# Antibody Fv design against 5-carboxymethyl-2-hydroxymuconate isomerase

Target, the isomerase from Paraglaciecola: MPHCIIEYSKTLENKLSIKELVSLVHGSVFASELFDESSIKTRAIEFTHYQTGLSDSPFIHITLKILQGRDHQQKKDLTKLVSDKVSEFLQPPVSLTIEVVDIEKVSYKKRVIE

Starting Fv: VH: QVQLQQSGAELVRPGTSVKISCKASGYTSIYILMGWVKQRPGHGLEWIGDILIKNNFPNYNEKFKGKATLTADTSSSTAYMQLSSLTSEDSAVYFCATKHNKKDYWGQGTTLTVSS VL: DIQMTQSSSSFSVSLGDRTTITCKASEDIKYGVAWFQQKPGNAPRLLISGASKLQTGVPSRFSGSGSGKDYTLSITSLQTEDVATYYCQQHHRKPRTFGGGTKLEIK

A model of the two together, with the target as the first chain:
Amino acid sequence: MPHCIIEYSKTLENKLSIKELVSLVHGSVFASELFDESSIKTRAIEFTHYQTGLSDSPFIHITLKILQGRDHQQKKDLTKLVSDKVSEFLQPPVSLTIEVVDIEKVSYKKRVIE
Amino acid sequence: QVQLQQSGAELVRPGTSVKISCKASGYTSIYILMGWVKQRPGHGLEWIGDILIKNNFPNYNEKFKGKATLTADTSSSTAYMQLSSLTSEDSAVYFCATKHNKKDYWGQGTTLTVSS
Amino acid sequence: DIQMTQSSSSFSVSLGDRTTITCKASEDIKYGVAWFQQKPGNAPRLLISGASKLQTGVPSRFSGSGSGKDYTLSITSLQTEDVATYYCQQHHRKPRTFGGGTKLEIK
Repeated sequence: MPHCIIEYSKTLENKLSIKELVSLVHGSVFASELFDESSIKTRAIEFTHYQTGLSDSPFIHITLKILQGRDHQQKKDLTKLVSDKVSEFLQPPVSLTIEVVDIEKVSYKKRVIE
Repeated sequence: QVQLQQSGAELVRPGTSVKISCKASGYTSIYILMGWVKQRPGHGLEWIGDILIKNNFPNYNEKFKGKATLTADTSSSTAYMQLSSLTSEDSAVYFCATKHNKKDYWGQGTTLTVSS
Repeated sequence: DIQMTQSSSSFSVSLGDRTTITCKASEDIKYGVAWFQQKPGNAPRLLISGASKLQTGVPSRFSGSGSGKDYTLSITSLQTEDVATYYCQQHHRKPRTFGGGTKLEIK
């Protein structure tokens, strides 16, 4: 069930492959072994209008939406794993932030239509 | 069927390095997470780390950082473990292992003997 | 790191008997335990994952149970082929850690 959403500054497209960034995030979440591979959905969206503090330095913000039930240490380990692997890919300057957000089980529905 | 084939036994001197390979075949996913396990007589099983072969992404047990280096060759679906600065404490059987379609698969083991 | 403790290093049991092997985690692992069987000269074989999920091809005389920190592997009618060393492993988080093993022997 993880929905991995990458929000990023469009200017980063001149400096790195967004396809590779999506692959790195997807692979890092898979490598956590918290989720079945088939359940992981990773995507990116660019922002053309943004401000980062007092500058226009580029940003990447990653939201990992996961079903509730993981403990605090599992969430900390997941964000650290993703951060470490994404950081190795990036050239400064860039603001990288990652968060885990619980999905409420009772209001989450998955249906595969074939 | 997934099969893991490890390189053969090694007899080496202290202070040297060795590189053990683990080739995966029969895998239907591009994501192969290969784990490595050490087994010494009297010390049970120890998890060394794992590596995501597609992205060459290692993750280490802190106890083995500096001792083990995990790498991968995506084109051959082969994981490698290099052990450095070998001592008698490194003499063990080393296994690679992975999971595919909820089943566990293990290599045959590679015996490393560090002897002067 | 999560420590896994198997309090007994060996058991001597009779054929046909029921036996249990226990494993204690240093913290709540929320059913994140696997049980492995290992015979000399062979790689470990996964028997049970998620505390109680029997793997395909594993005889139904094997079962797993427990919750929180305390988990058990049960063999209800011991056969000669069950003579082996049994390890628990937590898969709740990394690093993965194993119990010290419990060797089953025939009286």

Heavy- and light-chain residues carry the prefixes H: and L:, and target residues have none. Numbering is sequential along each chain rather than by an antibody scheme.

The site was largely helical. In the starting design, H:Tyr31, H:Leu33 and H:Leu52 gathered around target Phe30, while H:Phe57 lay against Leu24 and Lys85. L:Lys94 and L:Arg96 formed salt bridges with the loop residue Glu33, which also had the like-charged H:Asp50 nearby, and L:His92 hydrogen-bonded to Asp71 and Gln74. All structures and binding effects here were computed, not observed.

1. H:K54S, H:F57E and L:K94Q were evaluated together, and the result was a far looser predicted binder than the starting design. The mutations removed a marginal contact with Ser23, the ring against Leu24 and Lys85, and the charge paired with Glu33. The variant could not be placed reliably on the target, and no single mutation could be blamed.

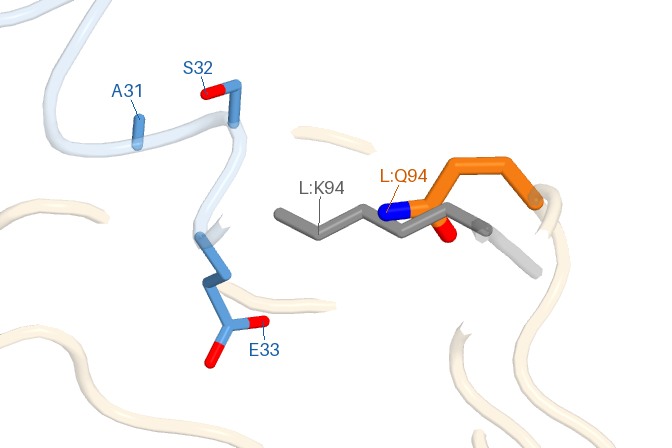
L:K94Q, laid onto the earlier design's pose beside Ala31, Ser32 and Glu33, with the old side chain gray, the new one orange and target residues blue. In every panel, a dashed line is a polar contact in that particular model; only those that persist from model to model count as bonds in the text.

2. Introducing L:K94W alone was predicted to lower binding sharply. L:Lys94 had lain along Glu33, paired with its charge and hydrogen-bonded to the Ala31 backbone. With tryptophan, no dependable pose emerged. A bulky, neutral ring probably could not replace a flexible chain ending in a positive charge.

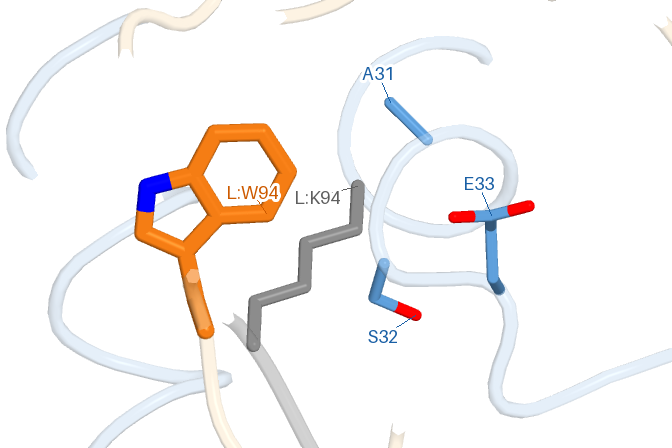
L:K94W with target Ala31, Ser32 and Glu33.

3. When H:N55F was made, binding was predicted to improve. The asparagine had hydrogen-bonded to Ser23, whereas phenylalanine rested against both Ser23 and Leu24, and H:Tyr31 gained a hydrogen bond to Ser23. The ring plausibly covered nonpolar helix surface without leaving the serine unpartnered. This variant became the parent sequence.

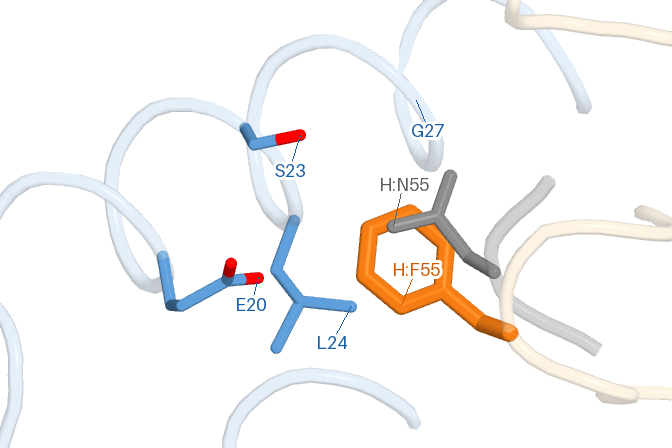
H:N55F with target Glu20, Ser23, Leu24 and Gly27.

4. Under H:Y31L, L:R93Y and L:R96S, predicted affinity went down. H:Leu31 touched Phe30 and Glu37 but gave up the tyrosine's hydrogen bond to Ser23 and its contact with His26 and Gly27. L:Tyr93 kept Gln73 but lost Gln74, and L:Ser96 had no stable contact where arginine had bridged to Glu33. Any of these losses could have contributed.

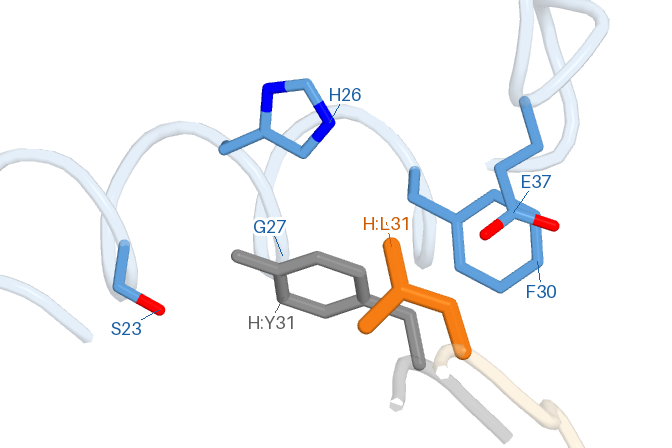
H:Y31L with target Ser23, His26, Gly27, Phe30 and Glu37.

5. H:K54L, compared with the parent sequence, produced roughly equivalent predicted binding. In this parent, H:Lys54 hydrogen-bonded to Ser23, which the leucine only grazed. That bond apparently mattered little, as is common when water can supply a substitute. The parent sequence was kept.

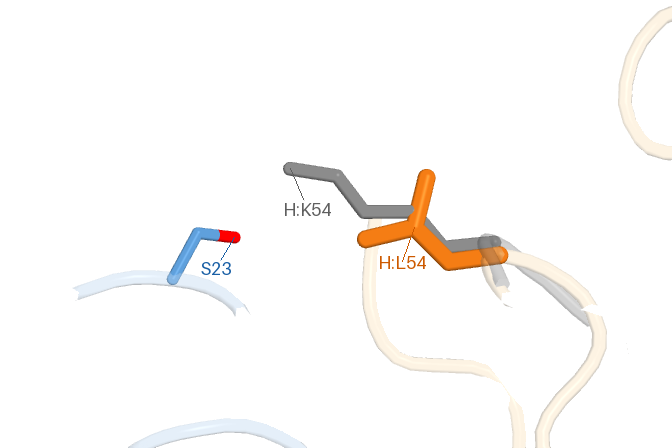
H:K54L beside target Ser23.

6. Where H:I32Y, H:F55T and L:R96H were made, computed affinity fell steeply. H:Tyr32 only brushed Phe30, as isoleucine had. H:Thr55 lost the ring's contact with Ser23 and Leu24, and L:His96, likely uncharged, stayed against Glu33 without a salt bridge. The H:Lys54 bond to Ser23 and a bridge from H:Lys102 to Asp36 also disappeared. Lost packing and lost charge pairing may both have counted.

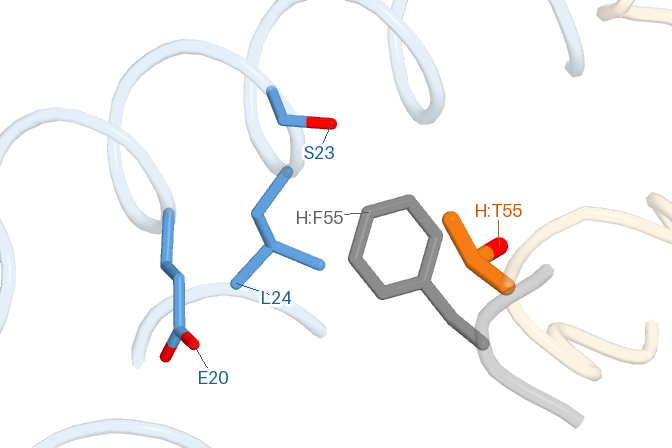
H:F55T with target Glu20, Ser23 and Leu24.

7. H:S29R, H:F55Y and L:K94E were evaluated next and gave a much looser modelled binder than the parent sequence. H:Ser29 had hydrogen-bonded to Glu37, and H:Phe55 had covered Ser23 and Leu24, but the new contacts were unknown because no reliable pose was found. Replacing L:Lys94 with an acid beside Glu33 was a likely source of repulsion, although its effect was not isolated.

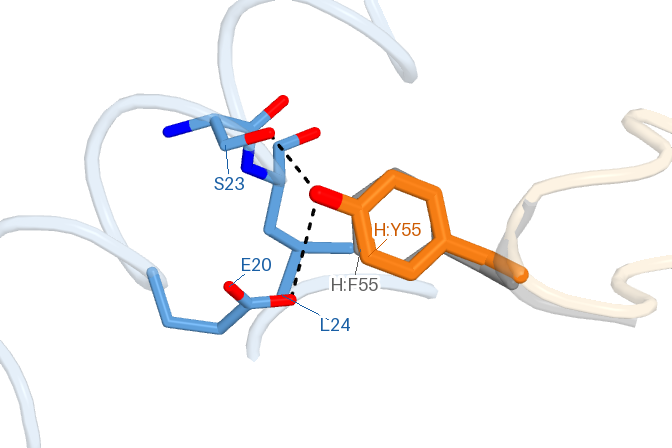
H:F55Y with target Glu20, Ser23 and Leu24.

8. Introducing H:L52S, L:K94F and L:R96D greatly lowered predicted binding. The variant had no trustworthy placement. It lacked the leucine that had covered Gly27 and Phe30, and the positive partners of Glu33 had become a neutral ring and an acid. With H:Asp50 already close by, this region probably repelled the glutamate.

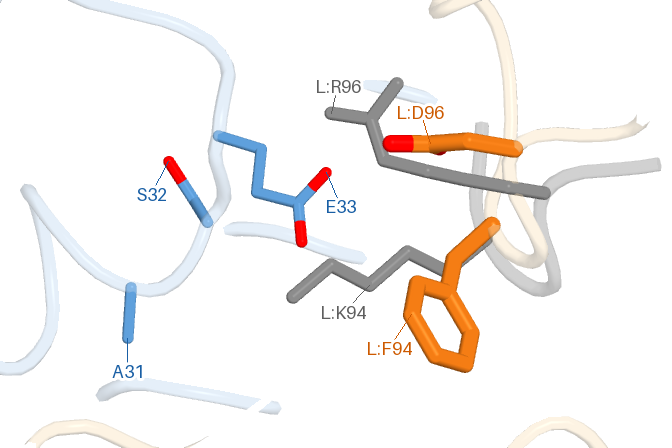
L:K94F and L:R96D with target Ala31, Ser32 and Glu33.

9. When H:L52G, L:K30R and L:K94V were made, binding was expected to be severely compromised. No convincing complex formed in the model. Glycine left no side chain to meet Gly27 and Phe30, and valine could reproduce neither the salt bridge to Glu33 nor the hydrogen bond to Ala31. These seemed likelier causes than the change at L:Lys30, which had only skimmed Gly69 and Asp71.

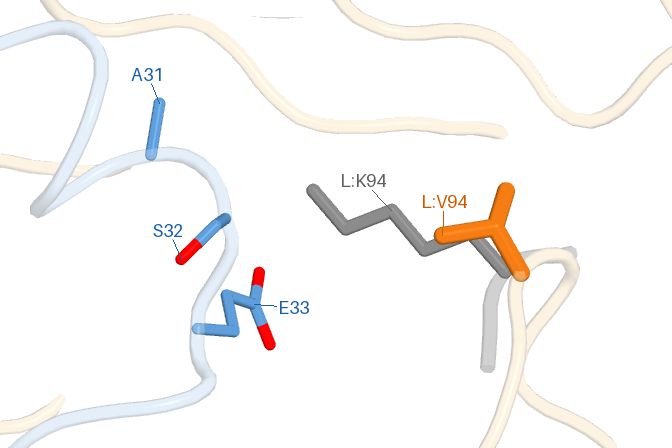
L:K94V with target Ala31, Ser32 and Glu33.

10. Under H:K54L and L:K30G, predicted affinity went up. H:Leu54 again traded the hydrogen bond to Ser23 for a glancing contact, and L:Gly30 lost the lysine's faint contact with Gly69 and Asp71. Elsewhere, L:Arg93 gained a salt bridge to Asp77. Since H:K54L alone had been neutral in round 5, the gain pointed to L:K30G or to the pairing, perhaps through repositioning of L:Arg93. Both mutations entered the parent sequence.

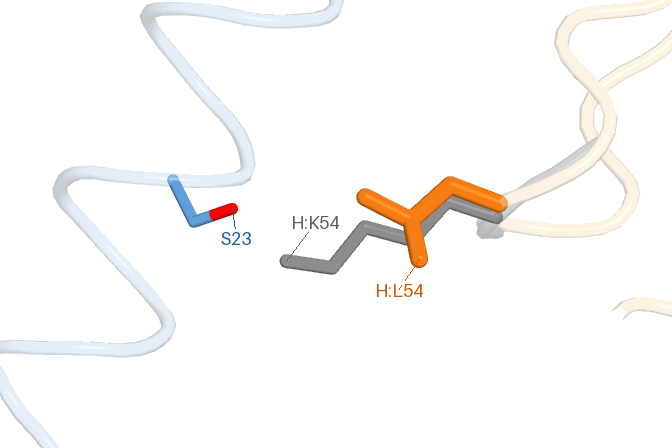
H:K54L beside target Ser23.

11. H:Y31F with H:L33R, compared with the new parent sequence, produced far looser predicted binding. Phenylalanine lacked the hydroxyl that had bonded to Ser23, and arginine put a long, charged chain where leucine had fitted against Phe30, Ala31 and Glu33. The pose became uncertain. Crowding of this largely nonpolar spot was a plausible cause, but the mutations were not tested separately.

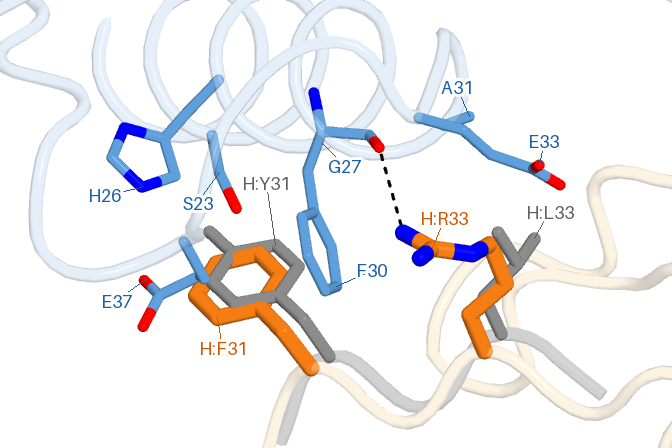
H:Y31F and H:L33R with target Ser23, His26, Gly27, Phe30, Ala31, Glu33 and Glu37.

12. Where H:F55R and L:H92F were made, modelled affinity dropped a long way. H:Arg55 exchanged packing against Ser23 and Leu24 for a salt bridge to Glu20. L:Phe92 lay against Asp71 and Gln74 and kept the backbone bond to Gln74, but lost histidine's side-chain hydrogen bonds. L:Arg93 switched from Asp77 to Asp71, and H:Tyr31 lost its bond to Ser23. The new salt bridges evidently did not repay these losses.

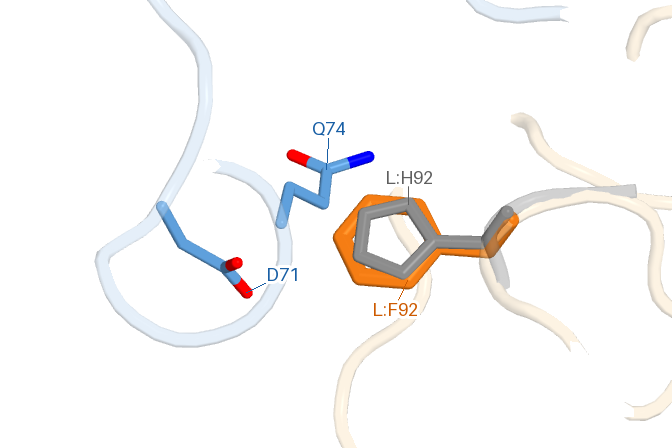
L:H92F with target Asp71 and Gln74.

13. H:F57W and L:H92N were evaluated, and the result was predicted to bind about as tightly as the parent sequence, which was kept. H:Phe57 had by then settled against Leu81 and Lys85, whereas tryptophan spanned Leu24, Ser28 and Lys85. L:Asn92 still bonded to Gln74 but not to Asp71. H:Lys102 gained contact with Asp36, while L:Arg93 lost its bridge to Asp77. Gains and losses may have cancelled.

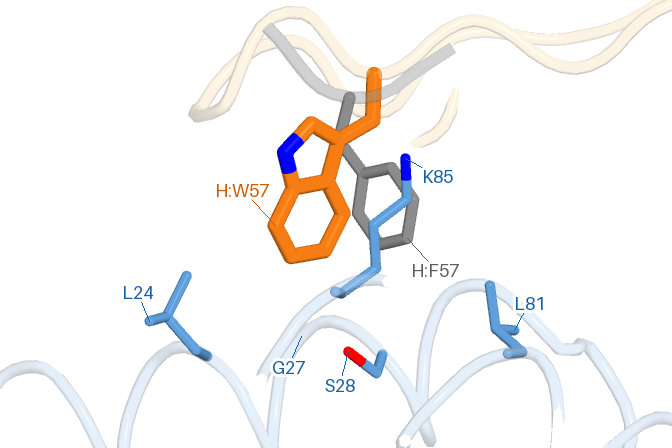
H:F57W with target Leu24, Gly27, Ser28, Leu81 and Lys85.

14. Introducing H:L33E and H:F57N was predicted to lower binding drastically. Glutamate replaced the leucine lying against Phe30, Ala31 and target Glu33, and asparagine replaced the ring against Leu81 and Lys85. No reliable pose remained, probably because nonpolar packing was lost and a negative charge was brought toward Glu33.

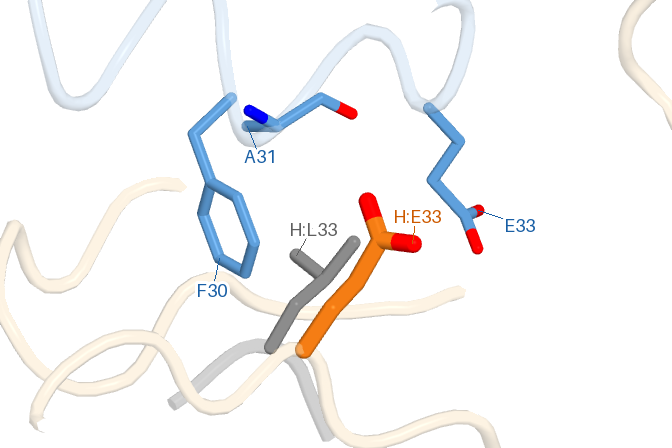
H:L33E, laid onto the earlier design's pose, with target Phe30, Ala31 and Glu33.

15. When H:M34I, H:F57W and L:R96K were made, predicted binding improved. H:Trp57 again reached Leu24, Ser28 and Lys85 in place of Leu81 and Lys85. L:Lys96 kept the salt bridge to Glu33 without arginine's packing, and neither H:Met34 nor H:Ile34 made stable target contact. The H:Ser29 bond to Glu37 and the H:Lys102 bridge to Asp36 were lost. The broader ring may have helped, but the contacts did not settle the credit. All three mutations were carried forward.

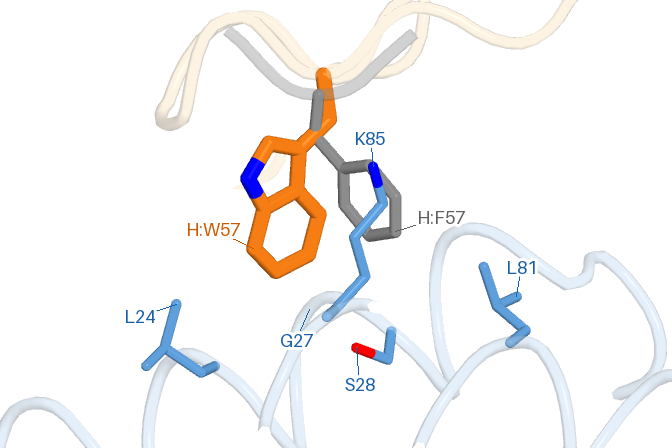
H:F57W with target Leu24, Gly27, Ser28, Leu81 and Lys85.

The best design overall came from round 15 and was predicted to bind far better than the start. It carried H:M34I, H:K54L, H:N55F, H:F57W, L:K30G and L:R96K, and its interface was modelled with confidence.

Final Fv: VH: QVQLQQSGAELVRPGTSVKISCKASGYTSIYILIGWVKQRPGHGLEWIGDILILFNWPNYNEKFKGKATLTADTSSSTAYMQLSSLTSEDSAVYFCATKHNKKDYWGQGTTLTVSS VL: DIQMTQSSSSFSVSLGDRTTITCKASEDIGYGVAWFQQKPGNAPRLLISGASKLQTGVPSRFSGSGSGKDYTLSITSLQTEDVATYYCQQHHRKPKTFGGGTKLEIK

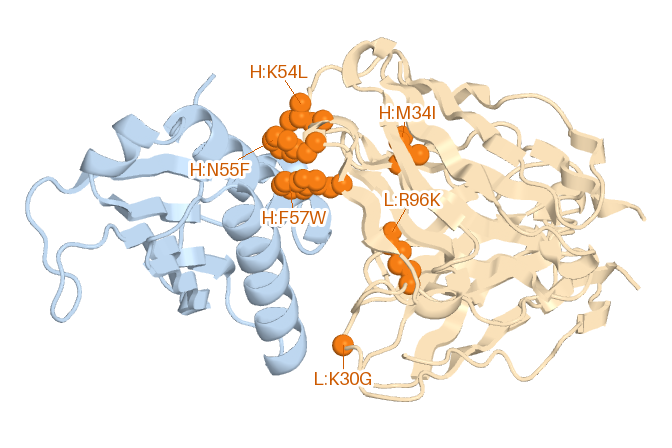
The whole final complex, with the target pale blue, the binder pale orange and side chains that differ from the start as orange spheres.

For this target, the predictions favored positive charge around Glu33, with lysine at L:94 and lysine or arginine at L:96. Along the helix from Ser23 to Ala31, they favored aromatic and nonpolar cover: tyrosine at H:31, leucines at H:33 and H:52, phenylalanine at H:55, and tryptophan or phenylalanine at H:57. Toward Asp71, Gln74 and Asp77, the preferred design had a hydrogen-bonding histidine at L:92 and arginine at L:93, along with glycine at L:30. H:54 tolerated either lysine or leucine. The preferences at L:94 and H:55 were supported by single mutations, while the others were inferred from combinations.

The predictions argued against replacing L:Lys94, adding acids near Glu33, putting small or charged residues in place of the leucines around Phe30, and trading the rings at H:55 and H:57 for polar or charged side chains.